Side-chain replacements in a minibinder for a DUF3515 protein

Our target is the DUF3515 domain-containing protein from Wenjunlia vitaminophila.

Target sequence: MLCAVAAPALAGCFPTALEVQPPSPQGPAAELCRALHVALPKTVDGDRARDVEPDSPYTAAWGDPAVVLRCGTELPPVLDPYGDAYDPTTEAVGVEGVDWLPEQEADGVRFTTVGRRALVQVWVPKPPGAEVTAPLVDLATAVRRTVPTRL

Starting binder: MRALAAALLARFRGSAGGRWIRLHLEQFVARHEEIEDPEEWRRSAQDYIAVFAARFEERLPPEKAGDVRALLELMEEVVRERLAQ

In silico complex, binder last:
Amino acid sequence: MLCAVAAPALAGCFPTALEVQPPSPQGPAAELCRALHVALPKTVDGDRARDVEPDSPYTAAWGDPAVVLRCGTELPPVLDPYGDAYDPTTEAVGVEGVDWLPEQEADGVRFTTVGRRALVQVWVPKPPGAEVTAPLVDLATAVRRTVPTRL
Amino acid sequence: MRALAAALLARFRGSAGGRWIRLHLEQFVARHEEIEDPEEWRRSAQDYIAVFAARFEERLPPEKAGDVRALLELMEEVVRERLAQ
Repeated sequence: MLCAVAAPALAGCFPTALEVQPPSPQGPAAELCRALHVALPKTVDGDRARDVEPDSPYTAAWGDPAVVLRCGTELPPVLDPYGDAYDPTTEAVGVEGVDWLPEQEADGVRFTTVGRRALVQVWVPKPPGAEVTAPLVDLATAVRRTVPTRL
Repeated sequence: MRALAAALLARFRGSAGGRWIRLHLEQFVARHEEIEDPEEWRRSAQDYIAVFAARFEERLPPEKAGDVRALLELMEEVVRERLAQ
């Protein structure tokens, strides 16, 4: 254990990193998610990558308010026919060769990949009707290269 | 299973709901592709189809009826062809 106490304590120890609970993928999905992490761009929708805590190969973020990526998430409840939230009319949207399930919230939209061998979830903190898919354009190449389609 | 479903989907002739059909067929595959035991696989896959079909009866939009039938037929064919192996 090294004493790294050289940090400026007088700065008030304000958090500069975004707190994101990492998913816990296992097996092949974890490997795909780690490969995705390495391939992620430094800039998304004109915003630079920022620190995330805890540090994880399954999370990333850009900008403020942050676009947040989580890889290896659970299946959205609307896609699970055994669950109470199941919605069989659910439609996916395509962005640059990657299909996403959009889930609209009050403060943004959560997009989850569909049809791929790992679930990649991206939170976009934009109101509905804006260019809410713009961050997905910048993420598409990384997803296509590292997270293959299932079928 | 995955290769079978992909082959069946590739032979599927176009419909207005192609992306929708692909989405839900992929969820069916994802749920069952890691099940190794043939009896467990059969029971789980057949149950999934029945549950899926039941959830649509009360919420079926008229314009989706053809796509739902096509999707159910694809899932049933995956089961039939897998069990023939």

Every structure and binding effect here comes from prediction rather than laboratory measurement.

1. We begin with Tyr48 to Val in the binder's third helix, predicted to associate less readily than the parent, our best design so far. Valine still touches target Pro81 and Tyr82, but the backbone hydrogen bond to Tyr82 disappears, as does the one from neighbouring binder Asp47. The smaller side chain may support this loop less well.

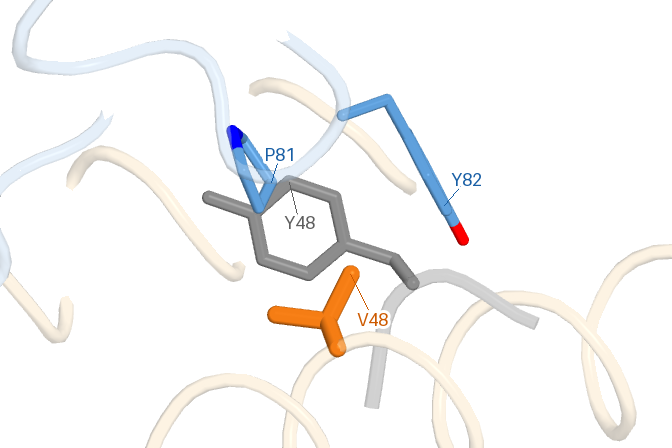
Tyr48 to Val beside target Pro81 and Tyr82, with the old side chain gray, the new one orange and target residues blue. The close-ups each come from a single predicted structure, whose polar contacts are dashed; the text counts only contacts that most of the models share.

2. For Arg59 to Lys, also in helix 3, the predicted binding call is about unchanged. Arginine forms a salt bridge with target Asp87 and a hydrogen bond to the Tyr86 backbone, whereas lysine rests against Pro88. Those polar links seem dispensable, and we keep the parent.

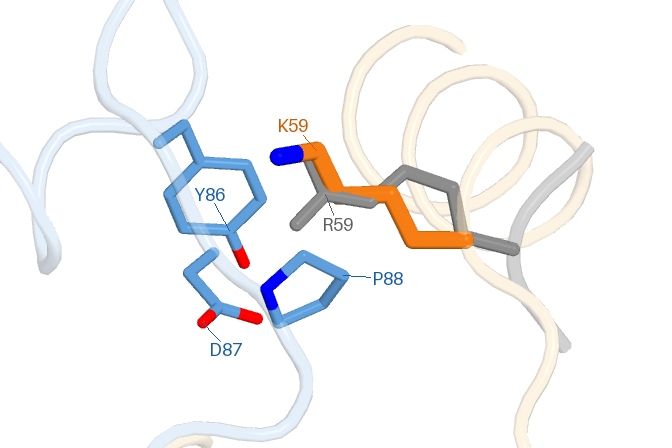
Arg59 to Lys near target Tyr86, Asp87 and Pro88.

3. Benchmarked against the parent, Arg2 to Ser with His24 to Tyr ranks higher for predicted binding. In helix 1, serine trades like-charge crowding with target Arg117 and Arg150 for a hydrogen bond to Arg117. In helix 2, histidine meets only target Pro88, while tyrosine also covers Leu79 and Tyr86 and hydrogen-bonds to the backbone of Asp87, Pro88 and Thr90. Either replacement could be responsible, and both carry forward.

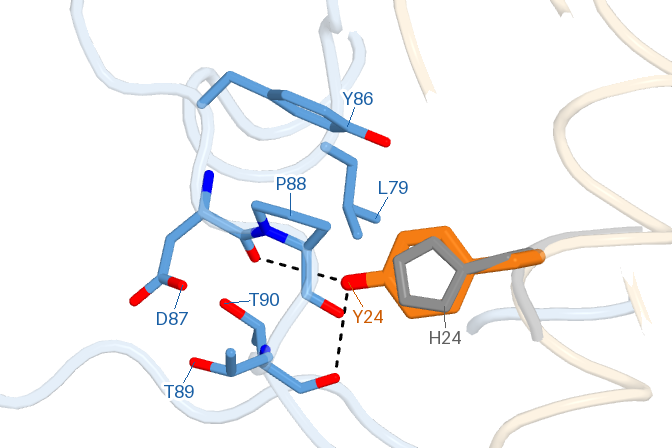
His24 to Tyr among target Leu79, Tyr86, Asp87, Pro88 and Thr90.

4. The Tyr24 to Arg design looks like a worse binder than the parent in the model. Arginine hydrogen-bonds to target Pro88 and Thr90 but gives up the ring's packing against Leu79, Tyr86 and Pro88. Polar contacts alone apparently cannot compensate.

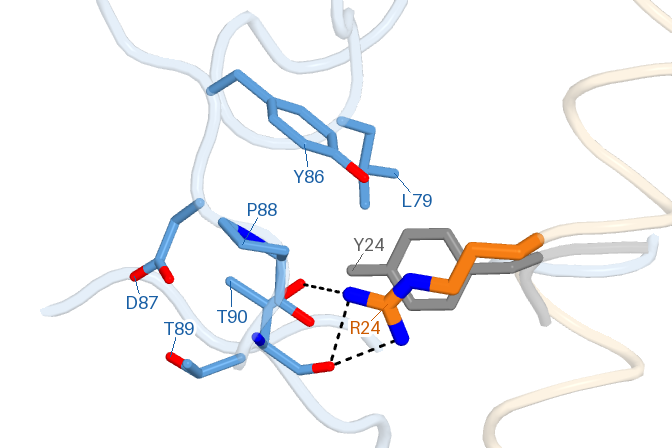
Tyr24 to Arg near target Leu79, Tyr86, Pro88 and Thr90.

5. Next we evaluate Ala5 to Met with Glu26 to Asp, which neither helps nor hurts predicted binding appreciably. In helix 1, alanine grazes target Leu151 and methionine finds no lasting partner. In helix 2, aspartate retains the salt bridge to target Arg150, loses Leu151 and hydrogen-bonds to the Gly115 backbone. A shorter acid seems tolerable, but the parent stays.

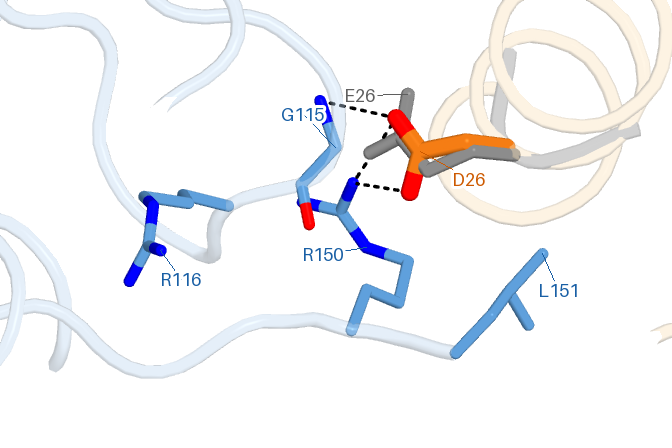
Glu26 to Asp beside target Gly115, Arg150 and Leu151.

6. With Arg22 to His and Arg55 to Glu, the computed change in binding is a large decrease. Position 22, in helix 2, loses its hydrogen bond to the backbone of target Leu151. Position 55, in helix 3, loses those to the Pro81 and Gly83 backbone, where glutamate cannot donate to carbonyls as arginine does. We cannot apportion the damage.

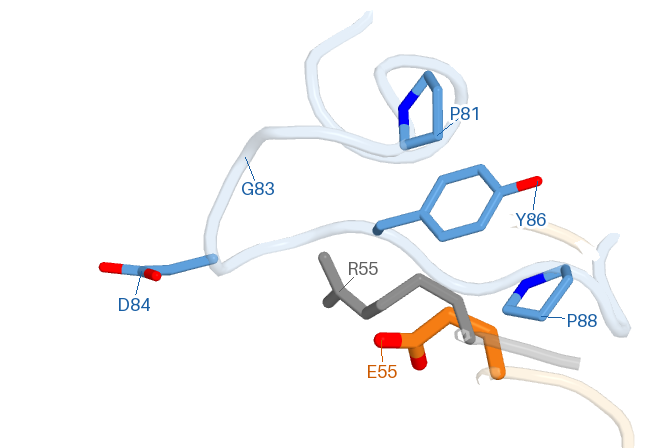
Arg55 to Glu near target Pro81, Gly83, Asp84 and Tyr86.

7. The Val68 to Ala design is predicted to associate about as readily as the parent. Neither side chain in this helix 4 position makes sustained contact with the target, which fits the outcome. We keep valine.

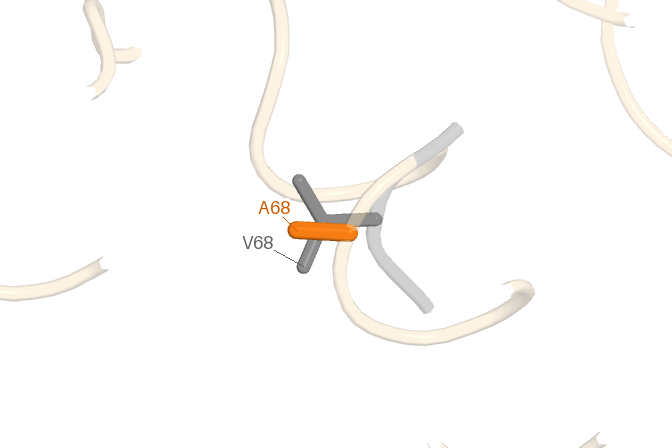
Val68 to Ala, with no target residue close enough to draw.

8. For Tyr24 to Gln, the model calls binding weakened relative to the parent. Glutamine only brushes target Tyr86, Pro88 and Thr90, losing the tyrosine's packing and hydrogen bonds. As with arginine, a flexible polar chain seems a poor substitute for the broad ring.

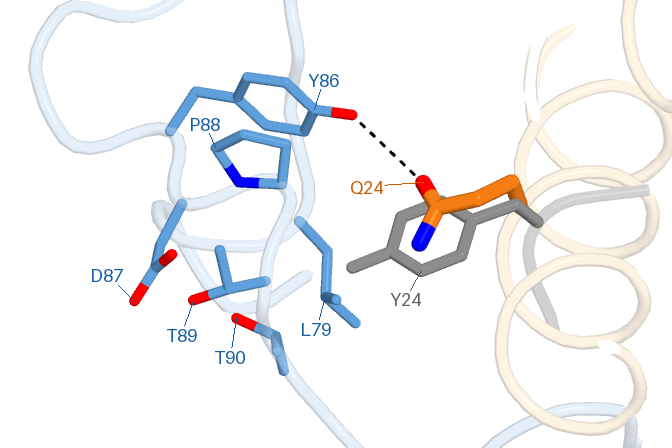
Tyr24 to Gln near target Tyr86, Pro88 and Thr90.

9. Set against the parent, Leu9 to Ile with Val51 to Phe ranks far lower for predicted binding. Isoleucine, in helix 1, sits more firmly on target Leu151, and phenylalanine, in helix 3, meets Pro81 and Tyr82 as valine does. Elsewhere, binder Ser2, Leu25 and Val29 lose contacts. Extra bulk might shift the binder, but neither replacement is tested alone.

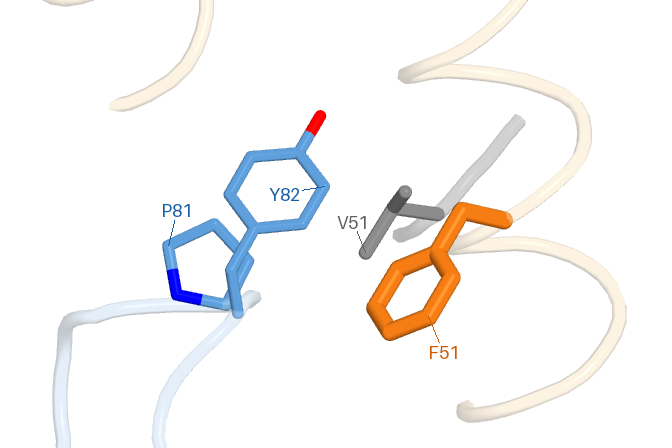
Val51 to Phe against target Pro81 and Tyr82.

10. The Gln27 to Asn design, in helix 2, looks like a much worse binder in the prediction. Glutamine lightly touches target Leu75 and Leu79, while the shorter asparagine settles against Leu79, and binder Ser2 loses its bond to target Arg117. These contacts do not explain so large a drop.

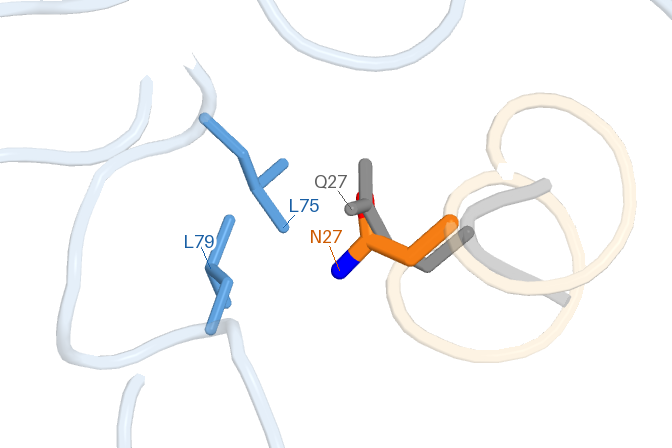
Gln27 to Asn beside target Leu75 and Leu79.

11. We then evaluate Ala30 to Trp in helix 2, which hurts predicted binding. Both residues lie against target Arg150, so the large ring gains no new partner, while binder Ser2, Leu25 and Glu26 lose contacts with target Arg117, Leu151 and Gly115, respectively. Space here is probably tight.

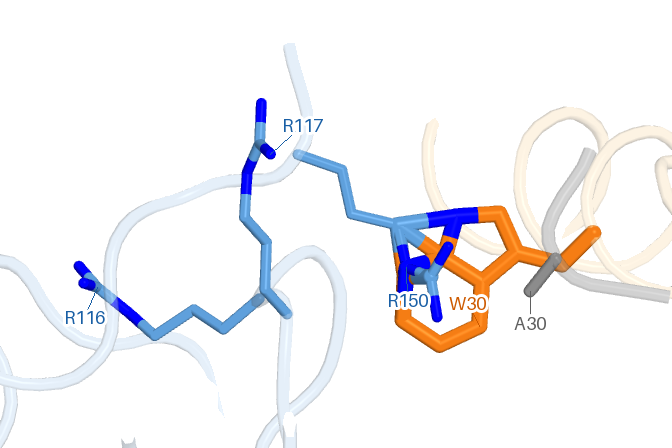
Ala30 to Trp near target Arg116, Arg117 and Arg150.

12. For Arg19 to Tyr in helix 2, the computed effect on binding is a steep decrease. Arginine lies against target Ala92 and forms a salt bridge with Asp99, which neutral tyrosine cannot do. The model cannot place this design reliably, so we can only infer that the charge pair is an anchor.

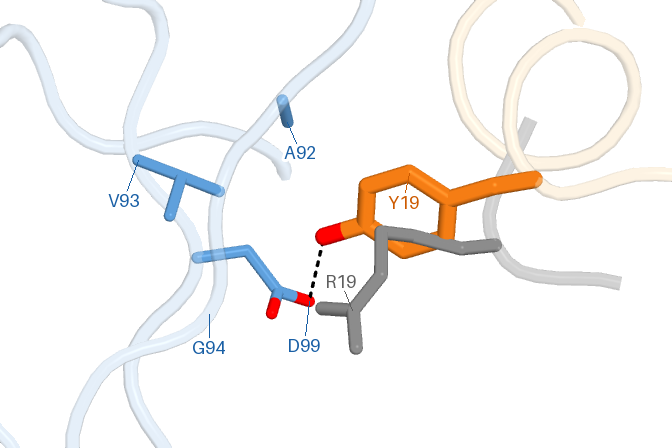
Arg19 to Tyr near target Ala92, Val93, Gly94 and Asp99.

13. The design combining Arg22 to Lys and Tyr24 to Arg is expected to associate less readily than the parent. Lysine exchanges the backbone bond to target Leu151 for a salt bridge with Asp99. Arg24 hydrogen-bonds along the target loop but misses Leu79 and Tyr86. That replacement already lowers predicted binding alone, so lysine need not be at fault.

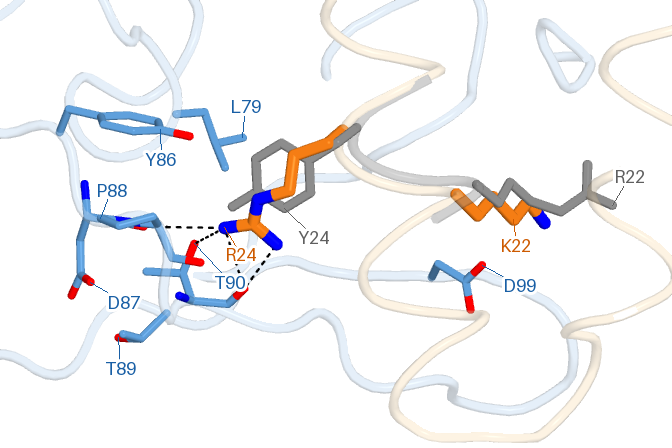
Arg22 to Lys and Tyr24 to Arg near target Leu79, Tyr86, Pro88, Thr90 and Asp99.

14. For Phe52 to Gln in helix 3, the predicted binding call is improved. Phenylalanine lies against target Tyr86 and Pro88, whereas glutamine meets Pro81 and hydrogen-bonds to Tyr86, suggesting that a polar group suits this spot. Binder Arg59 and Leu60 now reach target Pro88. Binder Tyr24 loses its bonds to the target backbone, so its packing may matter more. This becomes the parent.

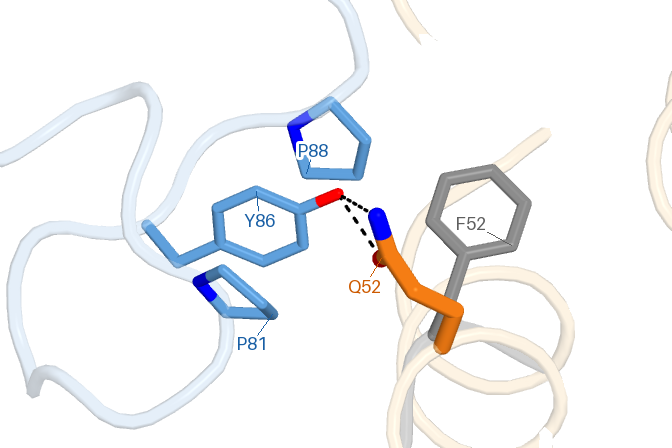
Phe52 to Gln among target Pro81, Tyr86 and Pro88.

15. Compared with that parent, Gly18 to Tyr in helix 2 ranks higher for predicted binding. Neither residue holds a contact with the target, although nearby binder Arg22 gains a salt bridge to target Asp99. Replacing flexible glycine may steady the helix, an indirect effect that the contacts cannot confirm. We carry it forward.

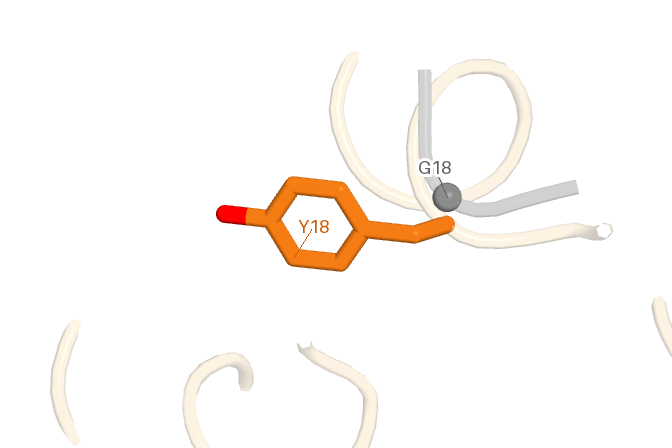
Gly18 to Tyr, with no target residue near enough to show.

16. The Asp47 to Tyr design, in helix 3, looks neither better nor worse than the parent in the model. A hydrogen bond to target Tyr82 gives way to packing against the same residue, apparently an even trade. Aspartate stays.

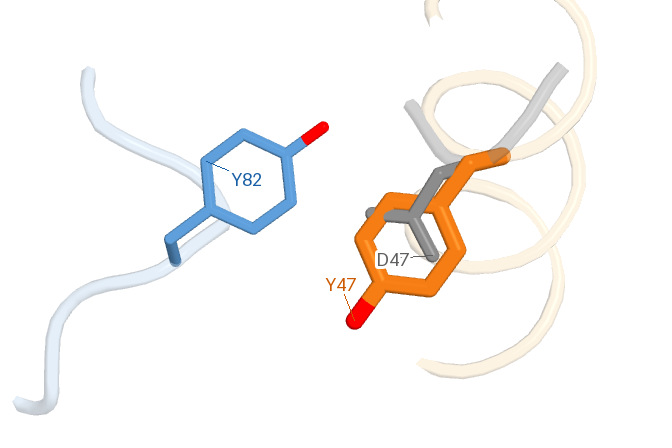
Asp47 to Tyr beside target Tyr82.

17. We evaluate Glu26 to Lys, which badly hurts predicted binding. Lysine finds target Asp99 but abandons the salt bridge to Arg150, and binder Ser2 and Val29 lose their contacts with target Arg117 and Arg150. Given that aspartate is tolerated, this basic patch seems to want a negative charge.

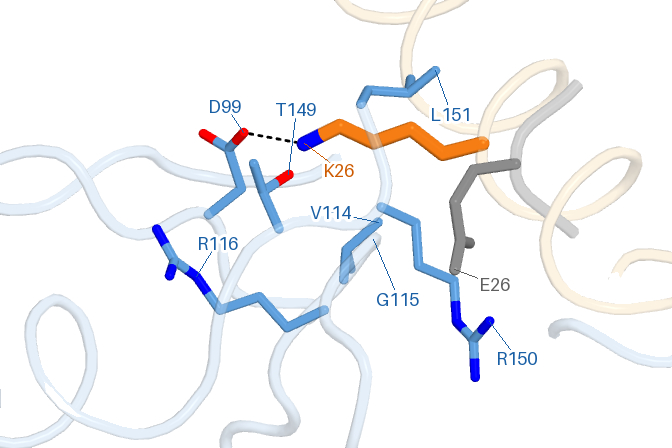
Glu26 to Lys near target Asp99, Gly115, Arg150 and Leu151.

The best design overall is number 15, which carries Arg2 to Ser, Gly18 to Tyr, His24 to Tyr and Phe52 to Gln. It is predicted to bind far better than the starting design, with a confidently modelled interface.

Final binder: MSALAAALLARFRGSAGYRWIRLYLEQFVARHEEIEDPEEWRRSAQDYIAVQAARFEERLPPEKAGDVRALLELMEEVVRERLAQ

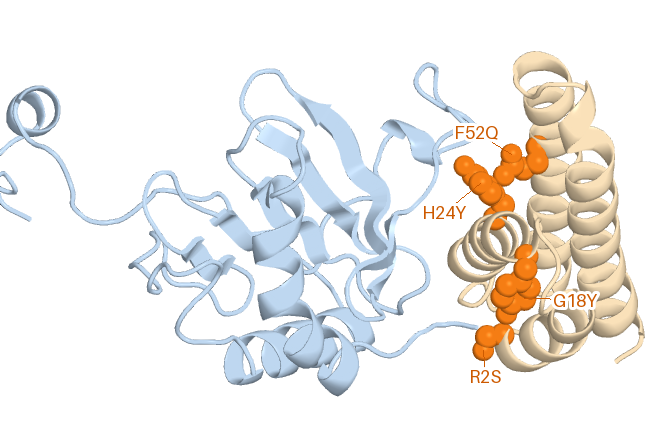
The final complex, with the target pale blue, the binder pale orange and side chains that differ from the start as orange spheres.

So what does this target want? The predictions favor an interface carried by binder helices 2 and 3. Along the target loop from Leu79 to Pro88, they favor an aromatic ring at binder position 24, polar glutamine at 52 and tyrosine at 48, with more freedom at 47 and 59. Opposite target Asp99, they favor arginine at 19, joined by Arg22. Facing target Arg117 and Arg150, they favor an acid at 26 and a small residue at 30. Just off the interface, tyrosine is preferred to glycine at 18.

The predictions argue against a positive charge at 26, tyrosine at 19, flexible polar chains at 24, bulk at 30 and shortening Gln27. Ser2, Val51 and Arg55 are also worth keeping, although the evidence for them comes only from paired replacements.